A Helical Minibinder for Bacterioferritin

A methionine, with its flexible, sulfur-bearing side chain, lay in the middle of the binding site on bacterioferritin from a Clostridia bacterium. Around it ran helices bearing both nonpolar and charged residues, with a loop along one edge. An 89-residue minibinder was mutated against this surface. All structures and binding effects described here came from computation, not experiment.

Target sequence: MQGSPKLIEALNALLADELAAINQYIVHAEMCEDWGYGKLHKSFEKRAIREMIHAEKLIGRILFLGGTPIVSNLGEIHIGSTVPKQLEYDREAEERAIKAYNDAIVLASEERDYATRDMLQDILNDEDEHLDELEEMLDQIEQMTLPMFLATQVE

Starting binder sequence: DEEEKKLIDEIKKYIKKLIKKLKNSEDPETKKLVKMFSKALKKPPDEYTEEDLNELFIAIIKQKSLDIKDKTKMLILLIRLMQLMKENQ

This is the structural model for those sequences.
């Protein structure tokens, strides 16, 4: 099937951001493992795996539309030196992703590509869930303090 | 450069692990990936092109018989290598 160049470009822009997110979340996961925060390690790792699934869906759709996936063009990566900074950078990445997915959903609808629009909606819902989880952890840090929050993340 | 060489060595080490996991599959797509992996192991580091890595990346991400953790680790390594290659050009 032949997709519009505009839609393919938007999908490749999303792919670049997904690849950056995978890298950022894995680095944060490994830092938390090194610090002994096993629950945070698993949480960040699971999230990176979900972003990998998003990248797979984007690549598959770009190929179906007759485009060429661009995997060498990474979006921005921000590594937090502390757990609160990691959560803040991850939240900011999710907020940017949500905005970009909403914009791509509008474009897919304008192109009357409802299969792409539906795929993007599923990913957007997953990004909303991740943002909610990040905000919950940041709220917990504010309410119980960082040392108490980190104590709940050991193992 | 030295950083690139280290990353290529790590990638090849991981490719060897994945070949062992996949070599007995009868699935045609898995056999194709194993062939691509074997070819990548034999290629000298200075002969890798961006196109070679992009093709390998896409083949890995589409492979359904690889467990997701292995996919993620391999793809992160490939992304880092492609980025280093772009920076060195």
């Amino acid at each position: 099937m032949q997709g519009s160049p505009k839609l393919i470009e938007a999908l490749n822009a999303l792919l670049a951001d997904e690849l950056a997110a995978i890298n950022q979340y894995i680095v944060h996961a490994e830092m938390c493992e090194d610090w002994g925060y096993g629950k945070l390690h698993k949480s960040f790792e699971k999230r990176a795996i979900r972003e990998m699934i998003h990248a797979e869906k984007l690549i598959g759709r770009i190929l179906f539309l007759g485009g060429t996936p661009i995997v060498s063009n990474l979006g921005e990566i921000h590594i937090g030196s502390t757990v609160p900074k990691q959560l803040e950078y991850d939240r900011e990445a999710e907020e940017r992703a949500i905005k970009a997915y909403n914009d791509a959903i509008v474009l897919a609808s304008e192109e009357r590509d409802y299969a792409t629009r539906d795929m993007l909606q599923d990913i957007l819902n997953d990004e909303d869930e991740h943002l909610d989880e990040l905000e919950e952890m940041l709220d917990q840090i504010e309410q119980m303090t960082l040392p108490m929050f980190l104590a709940t993340q050991v193992e | 450069d030295e950083e690139e060489k280290k990353l290529i060595d790590e990638i090849k080490k991981y490719i060897k692990k994945l070949i062992k996991k996949l070599k007995n599959s009868e699935d045609p797509e898995t056999k194709k990936l194993v062939k691509m992996f074997s070819k990548a192991l034999k290629k000298p580091p200075d002969e890798y092109t961006e196109e070679d890595l992009n093709e390998l990346f896409i083949a890995i991400i589409k492979q359904k018989s690889l467990d997701i953790k292995d996919k993620t680790k391999m793809l992160i390594l490939l992304i880092r290598l492609m980025q280093l290659m772009k920076e060195n050009q």

The binder met the target through its third and fourth helices, with its Ile61 and Leu75 resting on that methionine, the target's Met52. Each candidate was built from the running best, at first the starting design, and compared with it. Mutated residues always belong to the binder, and the residues they contact belong to the target.

The first candidate had aspartate in place of Pro44, phenylalanine in place of Ile61 and serine in place of Ile79. Pro44 sat in a loop without lasting target contact, Ile61 lay against Met52, Ala55, Glu56 and Ile59, and Ile79 met Leu19 and Leu74. With these mutations, predicted binding ranked alongside the running best, which was retained. Asp44 remained free, Phe61 covered the same patch, and Ser79 kept only Leu74. The patch apparently had room for a ring.

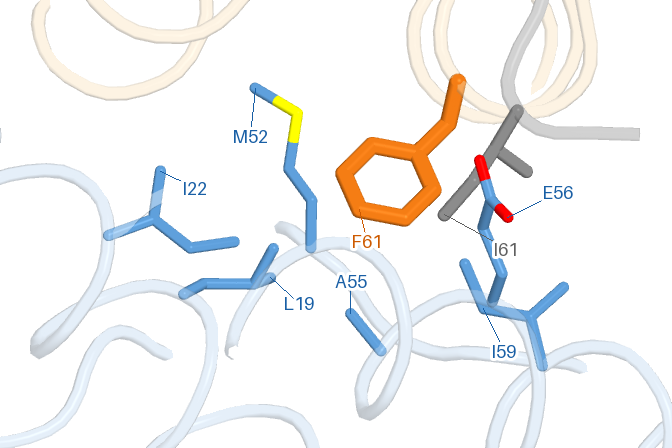
Phenylalanine (orange) in place of Ile61 (gray), with the target's Met52, Ala55, Glu56 and Ile59 among the residues in blue. Only one of the repeated predictions is pictured each time, with dashes for its possible hydrogen bonds; the text goes by what most predictions agree on, which may be fewer bonds.

Next came leucine in place of Glu50, leucine in place of Phe57 and valine in place of Arg80. Glu50 grazed Ser72, Phe57 rested on Leu19, Ile59 and Val71, and Arg80 had no regular partner. This combination tended to worsen predicted binding and was dropped. No reliable binding arrangement emerged. Leucine may have filled the ring's nonpolar seat poorly, although the other mutations could have contributed.

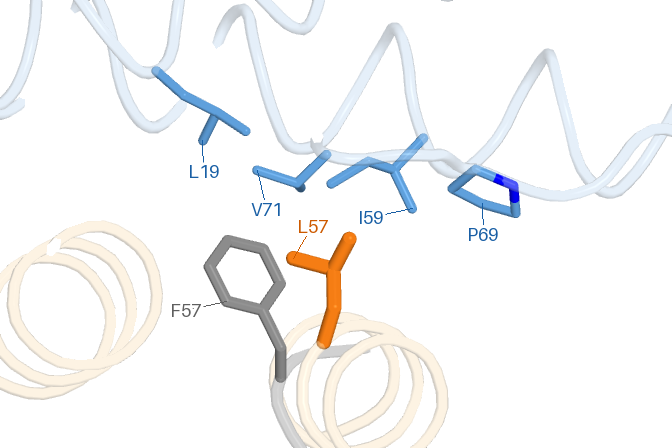
Leucine in place of Phe57, near the target's Leu19, Ile59 and Val71.

Another candidate carried leucine in place of Ile76, lysine in place of Arg80 and leucine in place of Lys86, all on the fourth helix. Ile76 leaned on Ile26, Arg80 was unengaged, and Lys86 brushed Ser72 and Asn73. Set against the running best, its modelled binding was inferior, and it was discarded. Its placement was uncertain, leaving no contacts to explain the loss.

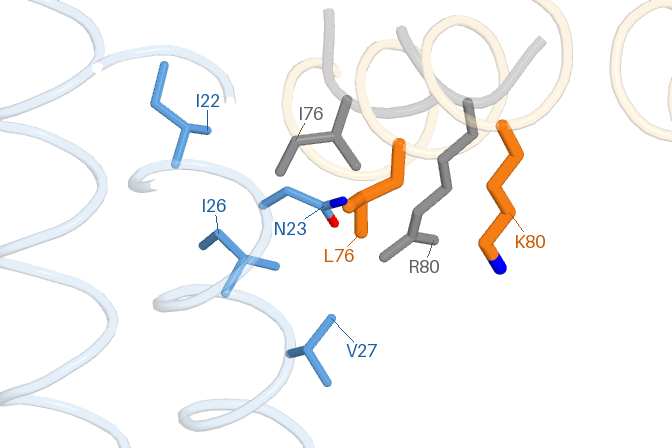
Leucine in place of Ile76 and lysine in place of Arg80, with the target's Ile22, Asn23, Ile26 and Val27.

Threonine in place of Ile61 and phenylalanine in place of Leu75 altered residues that both touched Met52. With this pair, the binder was expected to bind about as well as the running best, which stayed. Thr61 reached only Glu56 and Ile59, while Phe75 held Met52. Elsewhere, the binder's Glu50 settled on Ser72 and its Thr72 left Ile26. Gains and losses may have balanced.

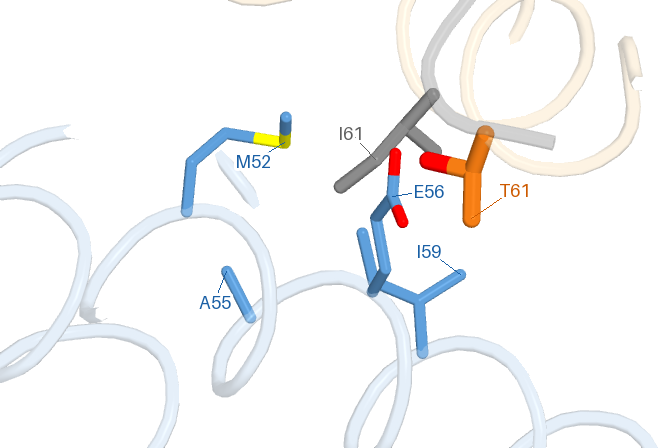
Threonine in place of Ile61, beside the target's Met52, Ala55, Glu56 and Ile59.

The following candidate had lysine in place of Glu55, which made no persistent contact, and methionine in place of Leu75, which lay on Met52. These mutations tended to improve predicted binding, and both were carried forward. Lys55 still had no partner, and Met75 still met Met52. A flexible methionine might fit its neighbor more closely, or lysine might suit the acidic target, but the contacts did not settle the cause.

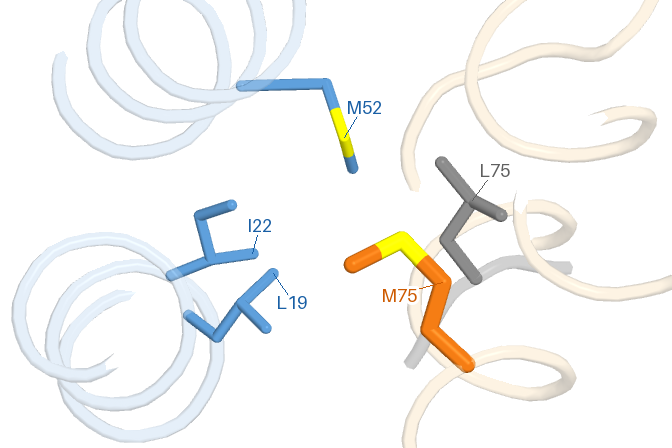
Methionine in place of Leu75, with the target's Leu19, Ile22 and Met52.

Glutamate in place of Asn54 was then paired with methionine in place of Ile61. Asn54 skimmed Pro69 and Val71 in the target's loop, and Ile61 occupied its patch between Met52 and Ile59. The variant's computed binding proved weaker than that of the running best, so it was set aside. It found no dependable position. A charge beside nonpolar loop residues was a plausible cause, though not an isolated one.

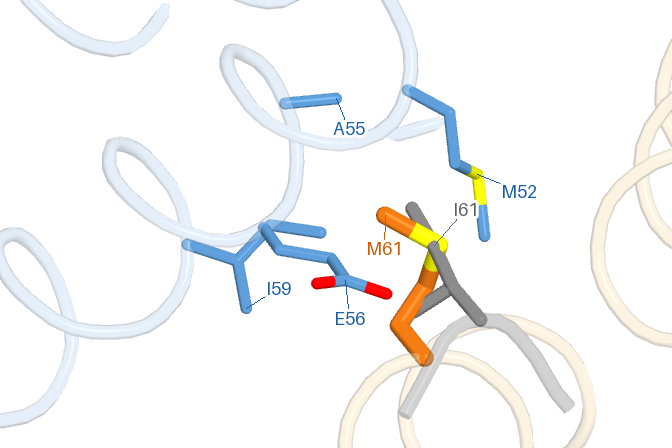
Methionine in place of Ile61, near the target's Met52, Ala55, Glu56 and Ile59.

The next mutations were glutamate in place of Ser38, serine in place of Ile79 and leucine in place of Arg80. Of the old residues, only Ile79 had a steady partner, Leu74. With all three, predicted binding stood level with the running best, and nothing was adopted. Ser79 only grazed Val71 and Leu74, and the others remained unengaged. Bulk at position 79 seemed dispensable.

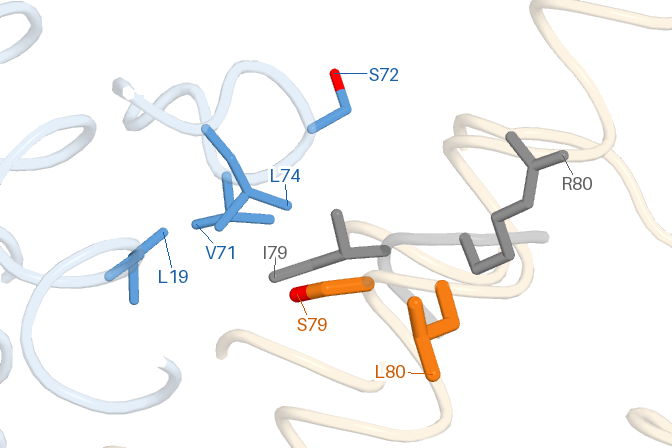
Serine in place of Ile79 and leucine in place of Arg80, with the target's Leu19, Val71, Ser72 and Leu74.

Leucine in place of Lys69 came with glycine in place of Ile76. In the running best, Lys69 formed a salt bridge with Glu33 and Ile76 rested on Asn23. The pair tended to reduce modelled binding and was not kept. The complex could not be modelled with confidence. Leucine cannot form a salt bridge and glycine destabilizes helices, so either could have been responsible.

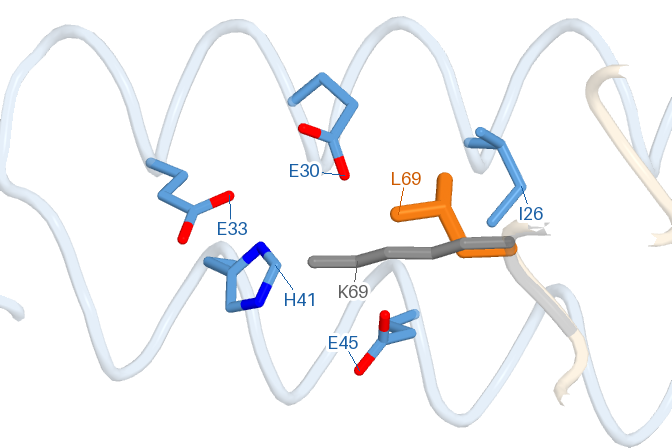
Leucine in place of Lys69, laid onto the earlier design's pose, near the target's Glu30, Glu33 and Glu45.

Methionine in place of Ile61, on the Met52 patch, was next combined with serine in place of Ile79, which touched Leu74. Compared with the running best, this variant was indistinguishable in predicted binding and did not replace it. Met61 preserved the isoleucine's contacts, and Ser79 formed a hydrogen bond to the backbone of Val71. Methionine's acceptance here pointed toward Glu54 as the cause of the earlier loss.

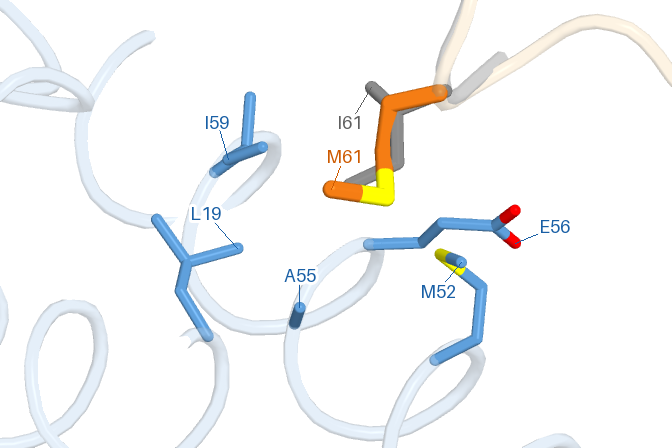
Methionine in place of Ile61, with the target's Leu19, Met52, Ala55, Glu56 and Ile59.

A further candidate had methionine in place of Ile68, which lay against Glu45, Ile49 and Met52, and leucine in place of the unengaged Arg80. With these mutations, predicted binding fell far below the running best, and the candidate was rejected. No trustworthy pose was obtained. Since Leu80 had been tolerated before, suspicion fell on the loss of the compact, branched isoleucine.

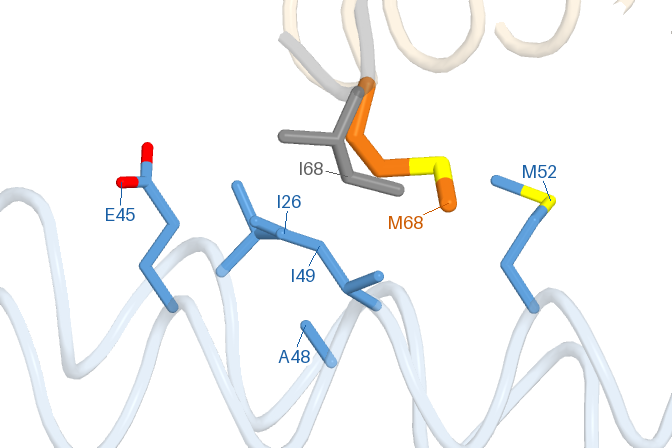
Methionine in place of Ile68, laid onto the earlier design's pose, beside the target's Glu45, Ile49 and Met52.

Tyrosine in place of Phe57 was tried with histidine in place of Lys86. Phe57 sat on Leu19 and Val71, whereas Lys86 only brushed Ser72 and Asn73. These mutations sharply worsened predicted binding and were abandoned. The binder had no well-defined placement. Tyrosine's hydroxyl may have been unwelcome in a nonpolar seat, but an effect of His86 could not be excluded.

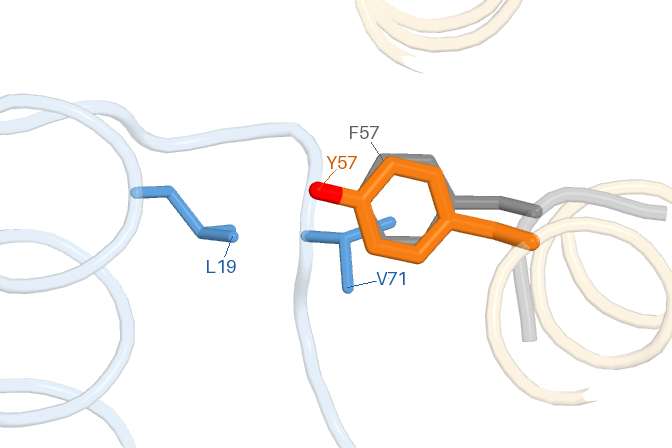
Tyrosine in place of Phe57, with the target's Leu19 and Val71.

Methionine in place of Ile68 returned, now with glutamine in place of Met82. Ile68 touched Glu45, Ile49 and Met52, and Met82 covered Val71 and Ser72. Against the running best, the variant's expected binding was inferior, and it was dropped. Its pose was again unresolved. The result fitted a preference for isoleucine at 68, though glutamine also made a loop contact more polar.

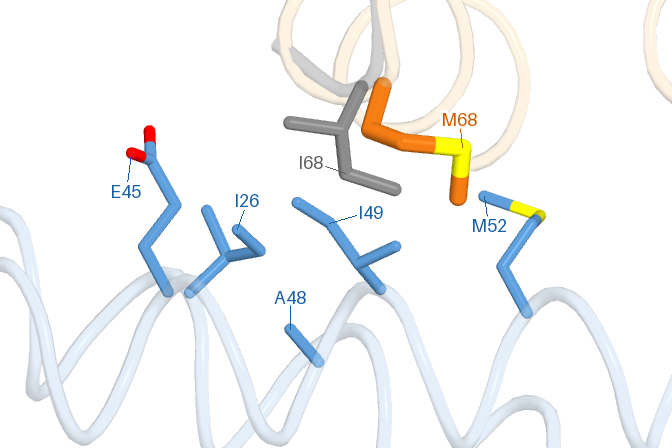
Methionine in place of Ile68, superimposed on the earlier design's pose, with the target's Ala48, Ile49 and Met52.

Tryptophan in place of Asn54 and glutamine in place of Lys62 changed two lightly engaged residues of the third helix. Asn54 skimmed Pro69 and Val71, and Lys62 skimmed Leu63. With this pair, the binder was predicted to rank far below the running best, which stood. No convincing complex formed in the model. Tryptophan may have been too large beside the loop, or the lysine's charge may have mattered.

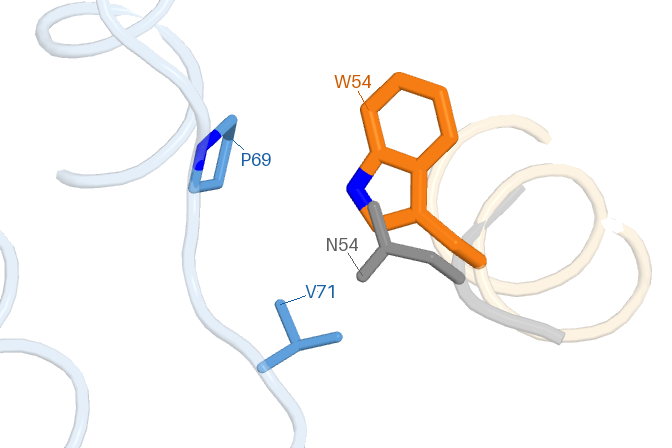
Tryptophan in place of Asn54, beside the target's Pro69 and Val71.

Then came leucine in place of Asn54, isoleucine in place of Thr72 and asparagine in place of Ile76. Asn54 grazed Pro69 and Val71, Thr72 met Ile26, and Ile76 leaned on Asn23. Together the mutations greatly improved predicted binding, and this candidate became the running best. Leu54 packed against Pro69 and Val71, Ile72 reached both Ile22 and Ile26, and Asn76 formed a hydrogen bond with Asn23. Each side chain now matched its partners in polarity, a likely explanation, although none could be credited alone.

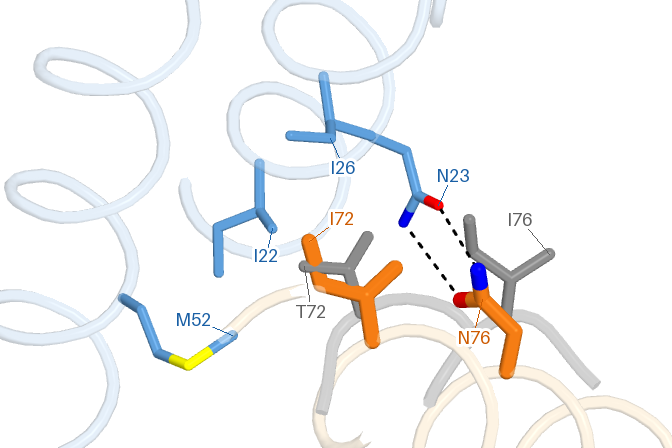
Isoleucine in place of Thr72 and asparagine in place of Ile76, with the target's Ile22, Asn23 and Ile26.

On this background, methionine in place of Ile61 and serine in place of Ile79 were tried again. Ile61 now touched Met52, Ala55 and Ile59, and Ile79 touched Leu74. The variant's computed binding was superior to that of the running best, and both mutations were kept. Met61 added Glu56, and Ser79 bonded to the backbone of Val71, while the binder's Gln83 lost its hydrogen bond to the backbone of Ser72. The same pair had earlier made no difference, so its value apparently depended on the surrounding interface.

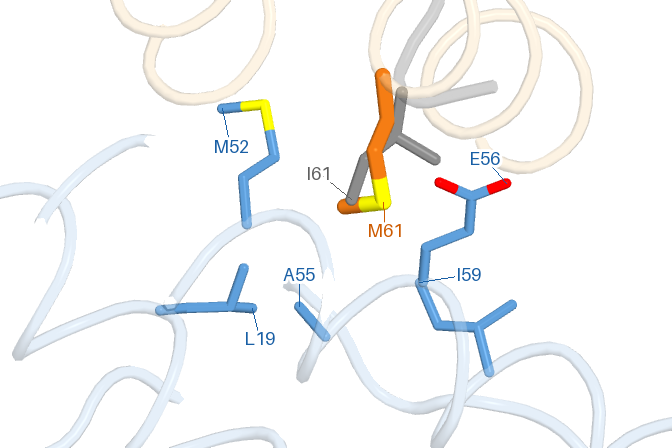
Methionine in place of Ile61, among the target's Leu19, Met52, Ala55, Glu56 and Ile59.

Methionine in place of Ile68 and leucine in place of Arg80 were also revisited. Ile68 still lay on Glu45, Ile49 and Met52, and Arg80 had no steady partner. With these mutations, predicted binding ranked below the running best, and they were discarded. Met68 kept Ile49 and Met52 but exchanged Glu45 for Ala48, while Leu80 stayed unengaged. The unbranched chain probably fitted this spot less well.

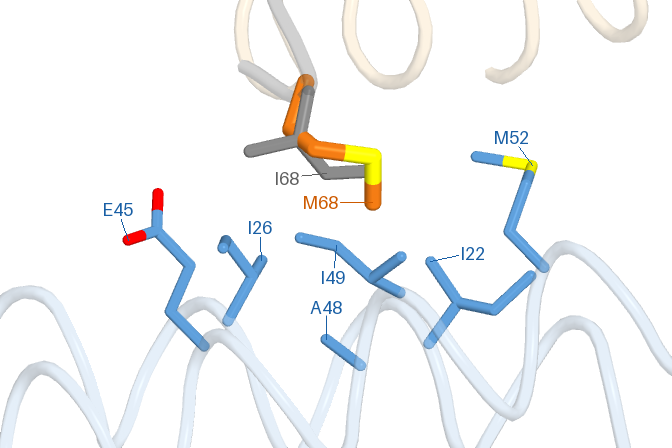
Methionine in place of Ile68, near the target's Glu45, Ala48, Ile49 and Met52.

Another candidate had glutamine in place of Phe57, leucine in place of Ile68 and alanine in place of Gln83. Phe57 rested on Leu19 and Val71, Ile68 on Glu45, Ile49 and Met52, and Gln83 lightly on Ser72. The combination severely worsened modelled binding and was rejected. No reliable pose remained. Disturbing nonpolar contacts on both helices at once was the likely cost.

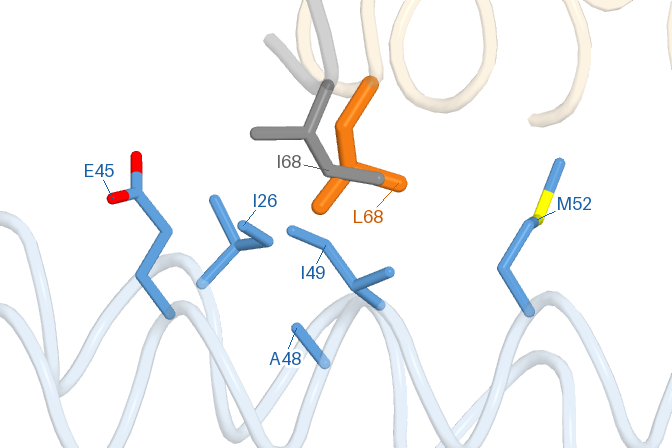
Leucine in place of Ile68, with the target's Glu45, Ala48, Ile49 and Met52.

Phenylalanine in place of Ile58, which touched Ile59, was paired with leucine in place of the unengaged Arg80. Set against the running best, the variant's predicted binding was inferior, and it was not adopted. Phe58 spread over Glu56, Ile59 and Leu63, the binder's Phe57 gained Ile59, and Leu80 remained free. These contacts did not explain the loss, and a broader interface did not guarantee a better prediction.

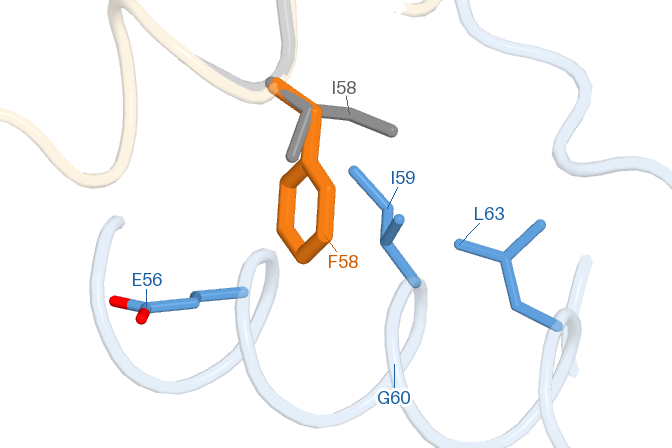
Phenylalanine in place of Ile58, beside the target's Glu56, Ile59 and Leu63.

The best design overall carried Leu54, Lys55, Met61, Ile72, Met75, Asn76 and Ser79. It was predicted to bind far better than the starting design, with a confidently modelled interface.

Final binder sequence: DEEEKKLIDEIKKYIKKLIKKLKNSEDPETKKLVKMFSKALKKPPDEYTEEDLLKLFIAIMKQKSLDIKDKIKMMNLLSRLMQLMKENQ

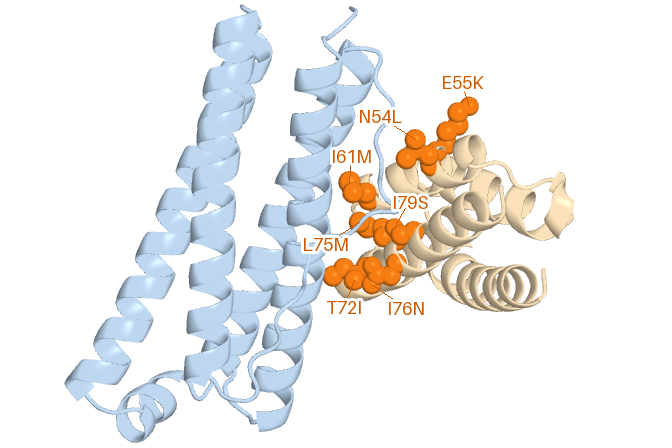
The final complex, with the target pale blue, the binder pale orange and side chains that differ from the start as orange spheres.

The predictions favored a nonpolar core around the target's Met52, supplied by the binder's Met61, Ile68 and Met75, although position 61 accepted several side chains. They favored phenylalanine at 57 against Leu19 and Val71, a medium-sized nonpolar residue at 54 against Pro69 and Val71, and isoleucine at 72 against Ile22 and Ile26. Small polar residues suited position 76, facing Asn23, and position 79, facing the Val71 backbone. At the edges, the binder's Lys69 paired with Glu30 and its Met82 covered Val71.

Every candidate that replaced the binder's Phe57 or Ile68 lost predicted binding, as did those with glutamate or tryptophan at 54, phenylalanine at 58 or leucine at 69. Because mutations always came in groups, these are inferences about what to avoid. Overall, the predictions favored matching each part of the target in shape and polarity over simply adding bulk.